The starting design was a 73-residue minibinder modelled against the hydrogenase assembly protein HypC from Pseudomonadota, with two of its helices lying along the target's C-terminal helix. All structures and effects on binding described here were computed, not measured.

Target sequence: MCMAIPSRIVALDGMMATVECFGEQRDVSLILLVDEVVLGDYVLVQAGRFAYQRIEAEPAQEALRAFSEIIAAS

Starting design: SPKELRRHRIILDSIKDLVLSLVPKVEDPLLFLDKVRRIFELFASKVDPKKRRIVEEVMREIEEKVYEYVRNQ

Predicted structure:
């Protein structure tokens, strides 16, 4: 569903998380992620299943705004 | 930092992939490109010079691909 678009953590359960991207939720594994994460953090997800990188909220929100604007412009 | 620049490039490449996937679907690809350019100009204005250089490079890559698409129609 989401390519390298930032996803926000909305639930945590051990080594699994539920993430949200543009209103769609997916379960992803945190097994590849080095950084600690909490609810509300943004992560990049590989192959739609594995979070691999935590990113700061401000750049994530800027990227999501850009994705939204590009979609609207199409 | 090198890790920050790599993250920045990964996100920009993802945005480029989205833009290029939409080009065949829009009614006016050159108008769409103009709108994308304005969005990228805003990105460039908000980042430091090293990140700005990458934004500008990705925008040039998008422009080249869109012009190539239009020429081949």
């Amino acid at each position: 569903m989401c390519m390298a678009i930032p996803s926000r953590i909305v639930a945590l359960d051990g080594m699994m998380a539920t993430v949200e991207c543009f209103g769609e939720q997916r379960d992803v594994s945190l097994i590849l992620l080095v950084d600690e994460v909490v609810l509300g953090d943004y992560v990049l997800v590989q192959a739609g299943r594995f979070a691999y990188q935590r990113i700061e909220a401000e750049p994530a929100q800027e990227a999501l705004r850009a994705f939204s604007e590009i979609i609207a412009a199409s | 930092s090198p890790k920050e620049l790599r993250r920045h490039r990964i996100i920009l490449d993802s945005i480029k992939d989205l833009v290029l996937s939409l080009v065949p679907k829009v009614e006016d690809p050159l108008l769409f490109l103009d709108k994308v350019r304005r969005i990228f100009e805003l990105f460039a204005s908000k980042v430091d010079p090293k990140k700005r250089r990458i934004v500008e490079e990705v925008m040039r890559e998008i422009e080249e691909k869109v012009y190539e698409y239009v020429r081949n129609q």

The interface was largely hydrophobic. On the binder's first helix, I15, L18 and V19 covered a patch formed by target F67, I70 and I71, while R7 rested against target Q53 and S14 against target A4. Binder L22 and the loop residue V26 met the target's last residue, S74. On the second helix, F32 lay against target I70, A73 and S74, K35 against A73, I39 against E69 and I70, and F43 against E62 and A66. Binder K46 sat near the like charge of target R65. Each variant was made from, and compared with, the best design up to that point, called the current lead.

## Variant 1: F32S

F32S was expected to reduce affinity. The binder's phenylalanine had covered target I70, A73 and S74, and the serine variant could not be placed reliably on the target. A small polar side chain probably left this end of the target helix poorly covered.

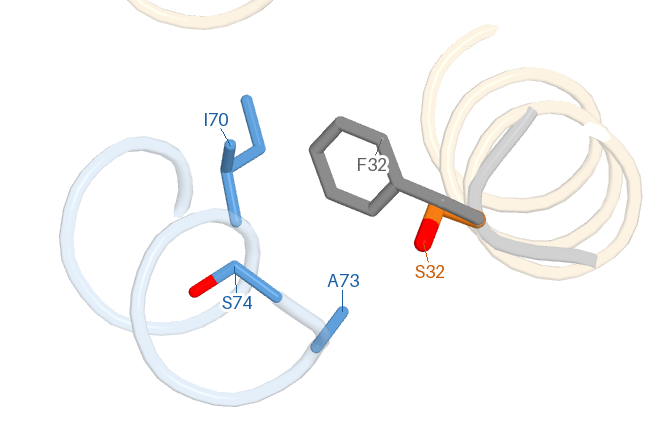
F32S overlaid on the starting pose, with the old side chain in gray, the new one in orange and target I70, A73 and S74 in blue. In every panel, a dashed line is a polar contact in that particular model; the description keeps to bonds found in a majority of the models.

## Variant 2: R7A/F32A

Predicted affinity fell with R7A/F32A. The mutations removed the arginine beside target Q53 and the ring over target I70, A73 and S74, and no dependable model of the complex emerged. Loss of the ring may have been enough to explain this, as with F32S, leaving the effect of R7A unknown.

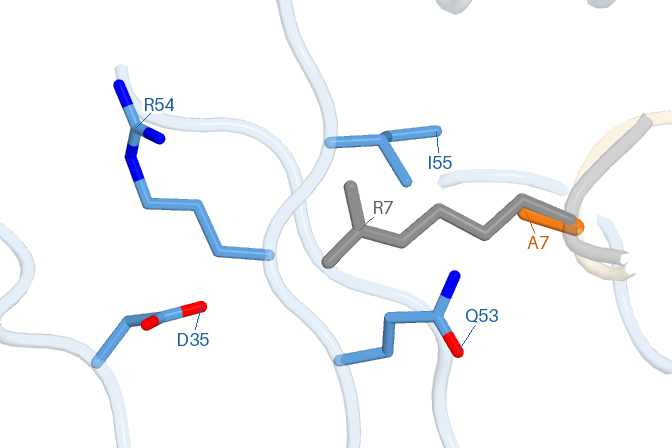
R7A overlaid on the starting pose, near target D35, Q53, R54 and I55.

## Variant 3: R7T/K35W

The pair R7T/K35W was also expected to reduce affinity. Binder R7 and K35 had touched target Q53 and A73, respectively, but the placement of their replacements was uncertain. Threonine may have offered too little nonpolar surface, or tryptophan may have been too bulky for the site of a flexible lysine.

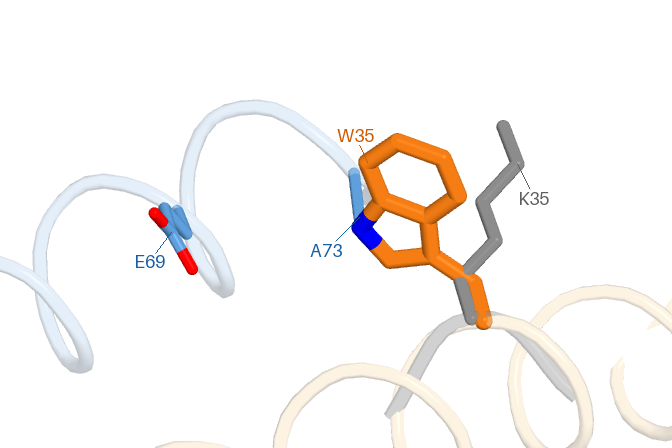
K35W on the starting pose, beside target E69 and A73.

## Variant 4: V19E/V26A

With V19E/V26A, the computed affinity declined. The binder's valines had contacted target I70 and S74, respectively, and the variant had no well-defined binding mode. Burying a carboxylate against isoleucine would be costly, although shortening the loop side chain could also have contributed.

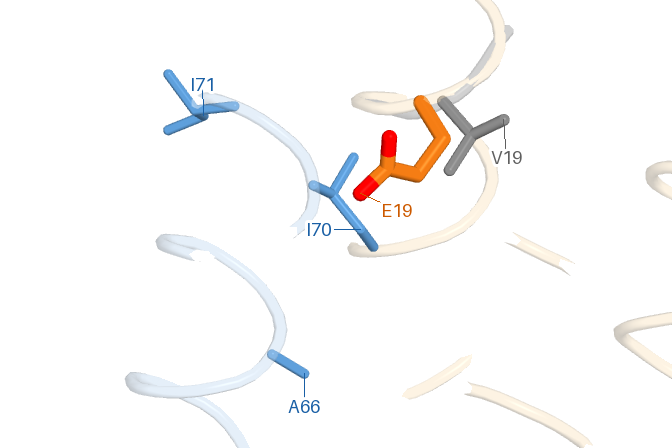
V19E on the starting pose, with target A66, I70 and I71.

## Variant 5: F32T/F43L

F32T/F43L lowered the expected affinity. It removed aromatic rings from both ends of the binder's second helix, one over target I70, A73 and S74 and the other over E62 and A66. The new contacts could not be established. The result matched the earlier replacements of F32, so it said little about leucine at position 43.

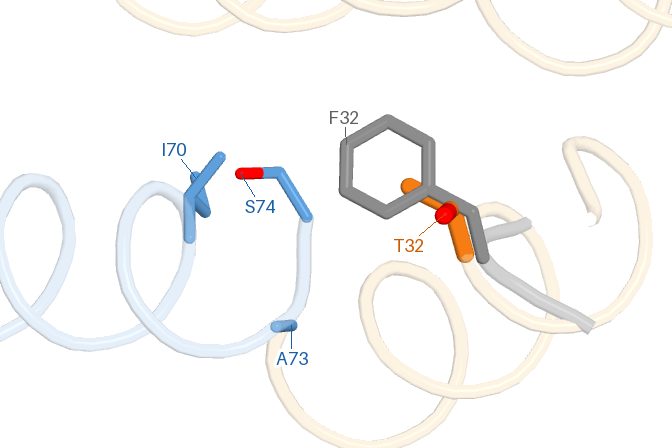
F32T superimposed on the starting pose, facing target I70, A73 and S74.

## Variant 6: L18G

The single mutation L18G was predicted to reduce affinity. Binder L18 had spanned target F67, I70 and I71, and without it the model did not settle on a bound arrangement. Glycine offers no side chain to this hydrophobic patch and tends to destabilize helices, either of which could explain the loss.

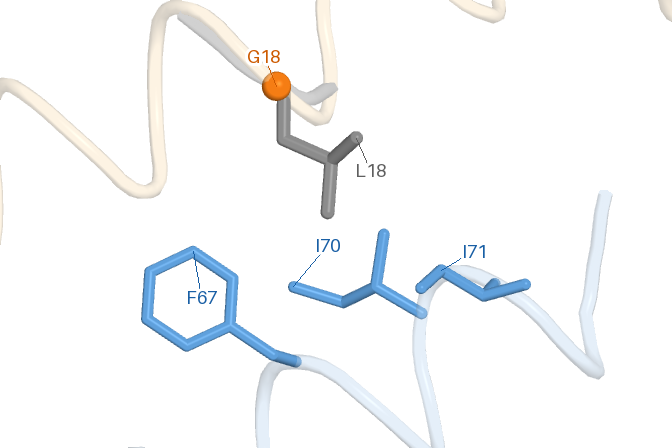
L18G on the starting pose, opposite target F67, I70 and I71.

## Variant 7: I11W/S14L

A reduction in affinity was expected for I11W/S14L. Binder I11 had only grazed target I55 and A63, while S14 sat against target A4. Enlarging both may have crowded the region around the target's N-terminus, but the modelled complex was too uncertain to show this.

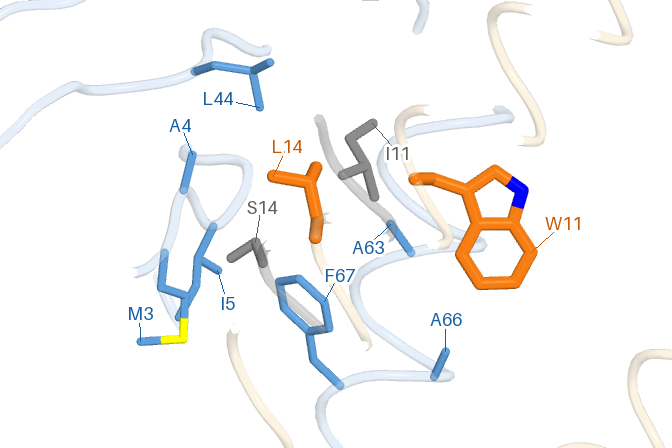
I11W and S14L among target M3, A4, I5, L44, A63, A66 and F67.

## Variant 8: I15L/L22F

I15L/L22F was expected to reduce affinity, leaving the starting design as the current lead. Binder I15 had met target F67, and L22 had met target S74. Both positions stayed hydrophobic, which suggested a problem of shape, though there was no trustworthy pose in which to locate it.

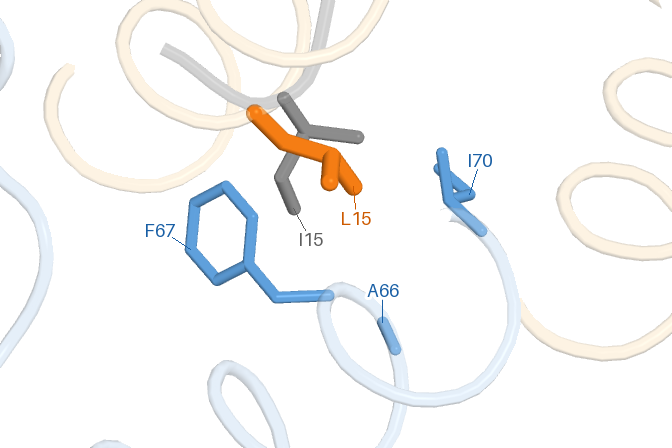
I15L beside target A66, F67 and I70.

## Variant 9: L42R/F43W

L42R/F43W was expected to enhance affinity, and both mutations passed into the current lead. Binder L42 had made no consistent contact, whereas R42 formed a salt bridge with target E69. W43 remained on target A66 but no longer packed against E62, and binder S14 gained contact with target M3. The charge pair at the edge of the hydrophobic patch was a plausible source of the gain, although neither mutation was tested alone.

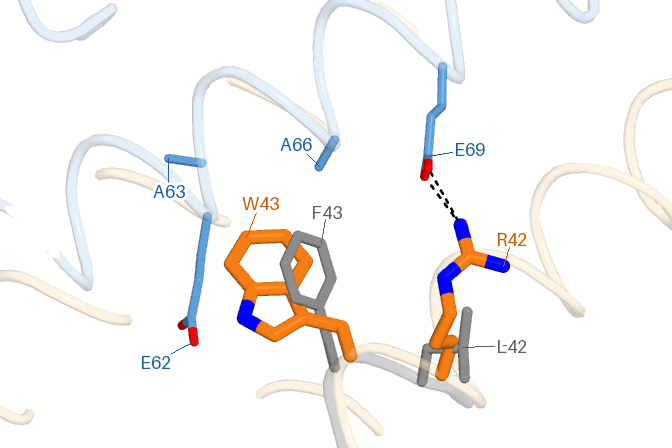
L42R and F43W with target E62, A63, A66 and E69.

## Variant 10: I15M

I15M left predicted affinity essentially unchanged and was not kept. Methionine preserved the contact with target F67 and also reached A66 and I70, but binder F32 lost its own contact with I70. The flexible side chain seemed to redistribute the packing without improving it.

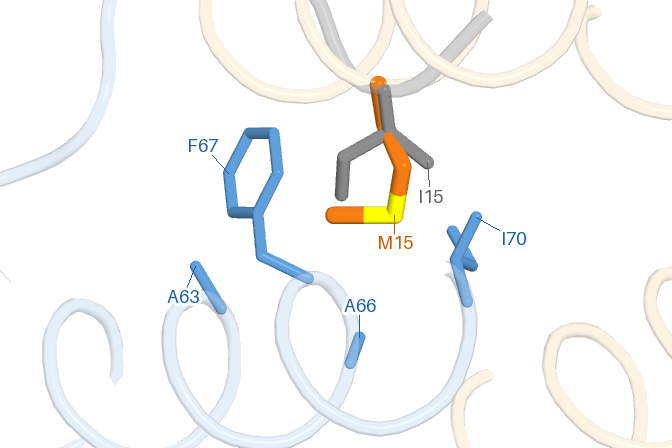
I15M near target A63, A66, F67 and I70.

## Variant 11: V19L/L22I

Expected affinity dropped sharply with V19L/L22I. In the current lead, V19 lay on target I70 and L22 on target S74, while the variant could not be positioned with confidence. Such a large effect from conservative mutations suggested a close steric fit here, though the contacts did not explain it.

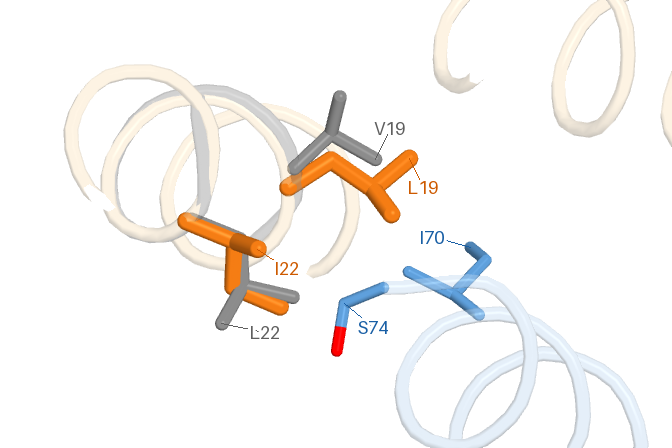
V19L and L22I overlaid on the current lead's pose, with target I70 and S74.

## Variant 12: I15Y/V47K

Together, I15Y/V47K reduced the predicted affinity. The tyrosine extended beyond target F67 to A63, A66 and I70, and K47 formed a salt bridge with target E62, which valine had only brushed. Binder S14 also gained contact with target F67, while binder F32 lost target I70. The added contacts did not account for the decline, which may have reflected disturbed packing or the cost of burying a hydroxyl group.

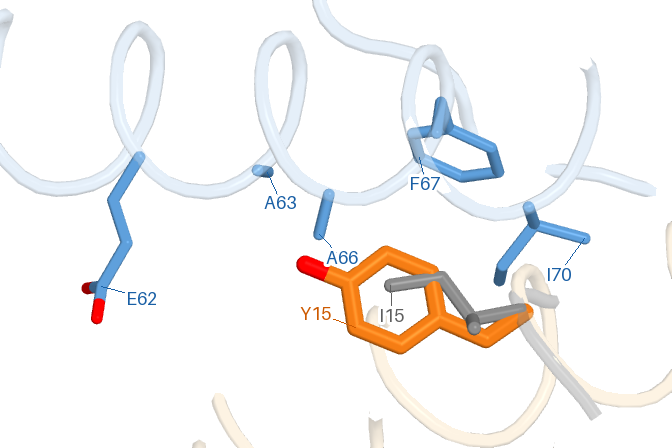
I15Y with target E62, A63, A66, F67 and I70.

## Variant 13: I39Y

I39Y was expected to reduce affinity greatly. Binder I39 had rested on target E69 and I70 in the middle of the interface, and the tyrosine variant gave no credible bound structure. A long, rigid ring probably could not fit where the helices approached each other closely.

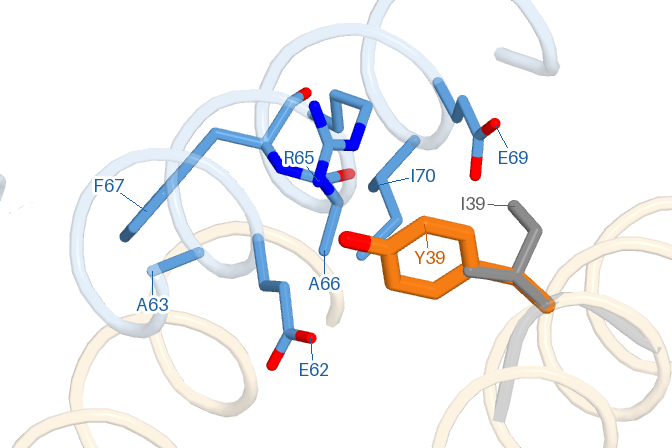
I39Y on the current lead's pose, with target residues including R65, A66, E69 and I70.

## Variant 14: I11F

No appreciable change in affinity was predicted for I11F, so the current lead stood. Isoleucine had lightly touched target A4, I55 and A63, whereas phenylalanine packed against A4, A63, A66 and F67. Binder S14 traded target M3 for F67, V36 reached target I70, and W43 formed a hydrogen bond to target E69. However, binder R7 lost target Q53 and F32 lost target I70, and the gains and losses apparently cancelled.

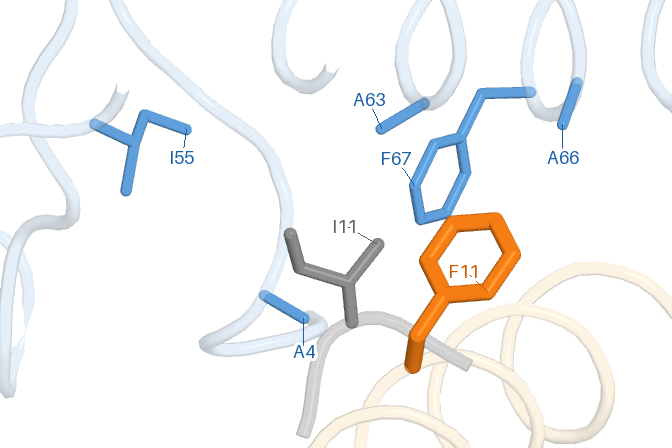
I11F among target A4, I55, A63, A66 and F67.

## Variant 15: L18F/W43L

L18F/W43L enhanced the expected affinity and became the current lead, with R42 retained. F18 covered target F67, I70 and I71 as leucine had, and L43 took over tryptophan's contact with target A66. Packing of binder S14 on target M3, and of L22 on target S74, was lost. The contacts alone did not explain the gain. The ring may have filled the hydrophobic patch better, or leucine may have fitted more easily against A66.

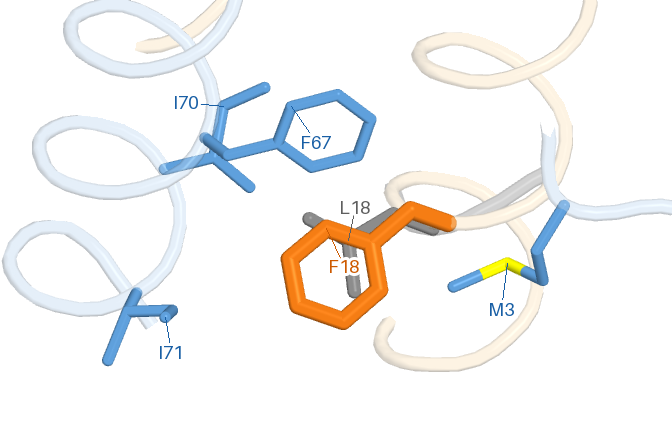
L18F facing target M3, F67, I70 and I71.

## Variant 16: S14W/L22Y

A large loss of affinity was predicted for S14W/L22Y. Binder S14 had nestled against target A4 and hydrogen-bonded to its backbone, while L22 only skimmed target I70 and S74. The variant's position was unresolved. Tryptophan was unlikely to preserve serine's close approach to the backbone, but the tyrosine may have shared responsibility.

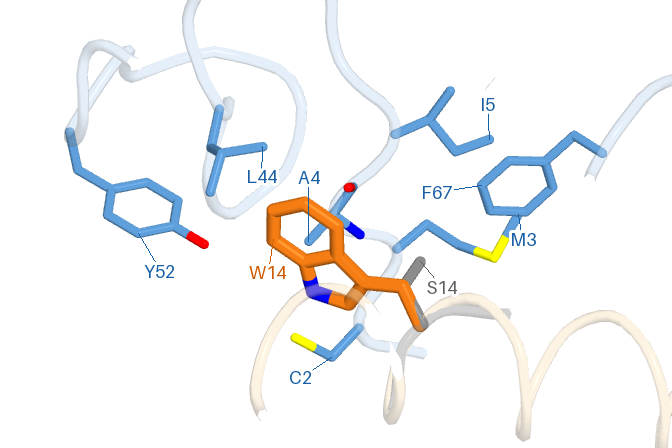
S14W on the current lead's pose, near target C2, M3, A4, I5, L44, Y52 and F67.

## Variant 17: F32R/I39V

F32R/I39V was expected to reduce affinity severely. Binder F32 had covered target I70, A73 and S74, and I39 had covered A66, E69 and I70. No reliable complex was obtained. Introducing a charge at one position and trimming the other probably weakened the nonpolar enclosure of target I70.

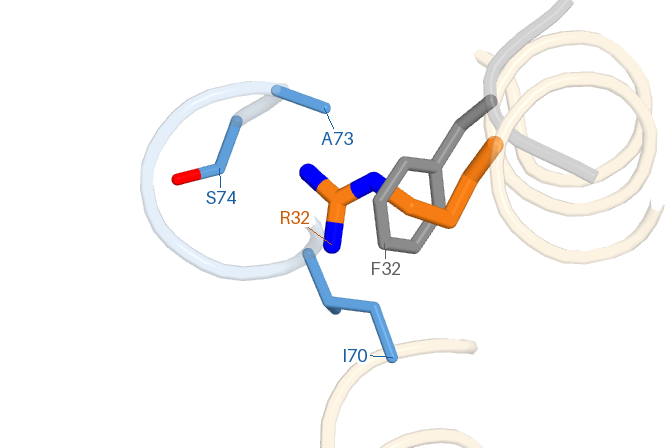
F32R beside target I70, A73 and S74.

## Variant 18: I15W/K35I

Computed affinity fell steeply with I15W/K35I. The original binder residues had contacted target F67 and A73, respectively, and the new contacts could not be assigned. Since position 15 had tolerated methionine and a tyrosine-containing variant had fared worse, tryptophan may have exceeded the available space. A cost from K35I could not be excluded.

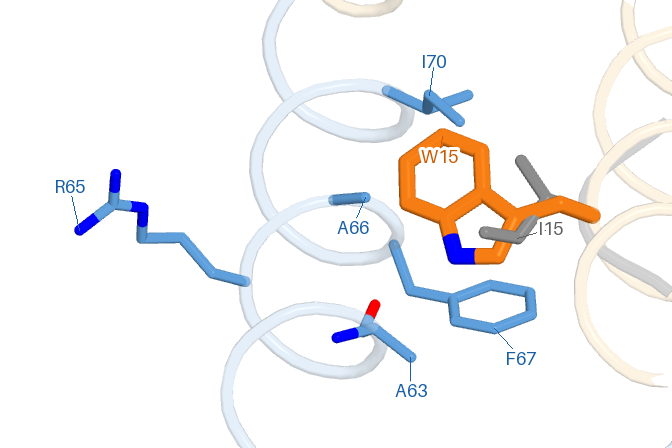
I15W on the current lead's pose, with target A63, R65, A66, F67 and I70.

## Variant 19: R7I

R7I was expected to enhance affinity greatly and was carried forward. Like arginine, isoleucine lay against Q53 on a target strand, so no new partner explained the gain. A compact hydrophobic side chain may have packed there without the cost of desolvating and immobilizing an arginine. Alanine and threonine had been tried only alongside other mutations, leaving open whether removing the charge was sufficient.

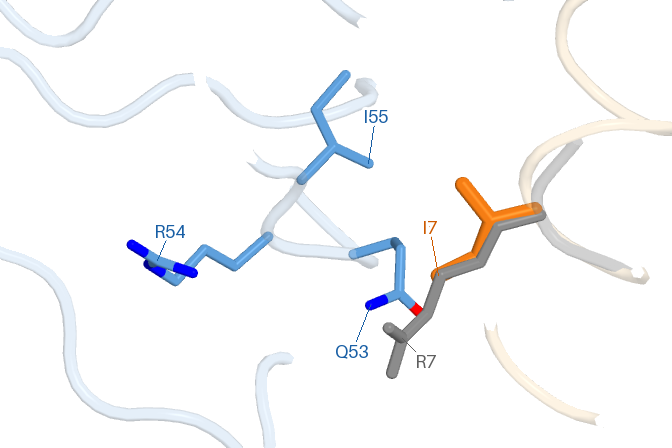
R7I next to target Q53, R54 and I55.

## The final design and the target's preferences

The best design was variant 19, which carried R7I/L18F/L42R/F43L relative to the start. Its interface was modelled with confidence, and its predicted affinity was far higher than that of the starting design.

Final sequence: SPKELRIHRIILDSIKDFVLSLVPKVEDPLLFLDKVRRIFERLASKVDPKKRRIVEEVMREIEEKVYEYVRNQ

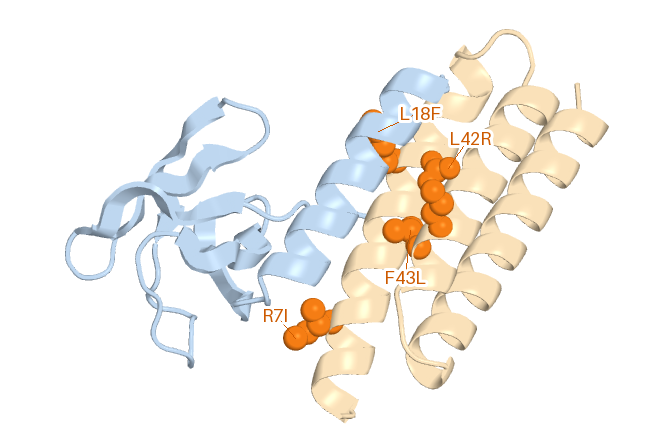
The final complex, with the target in pale blue, the binder in pale orange and the side chains that differ from the start as orange spheres.

The predictions favored a closely fitted hydrophobic surface around target A66, F67, I70 and I71, supplied by binder I15, F18 and V19 on the first helix and F32, I39 and L43 on the second. Single mutations supported a large nonpolar side chain at positions 18 and 32, and isoleucine over tyrosine at 39. The clearest individual gain came from isoleucine at position 7, against target Q53.

Around this core, the favored design placed I11 against target L44 and kept a small serine at 14, hydrogen-bonded to the backbone of target A4. Binder R42 and K46 formed salt bridges with target E69 and E62, respectively, consistent with a preference for positive charges along this acidic edge.

The predictions disfavored variants with small or charged residues in the hydrophobic core, bulky aromatics at binder positions 14, 15 or 39, or replacements of V19 and L22, although much of this evidence came from paired mutations. Additional contacts did not by themselves raise predicted affinity, and were best sought without disturbing the packing around target I70.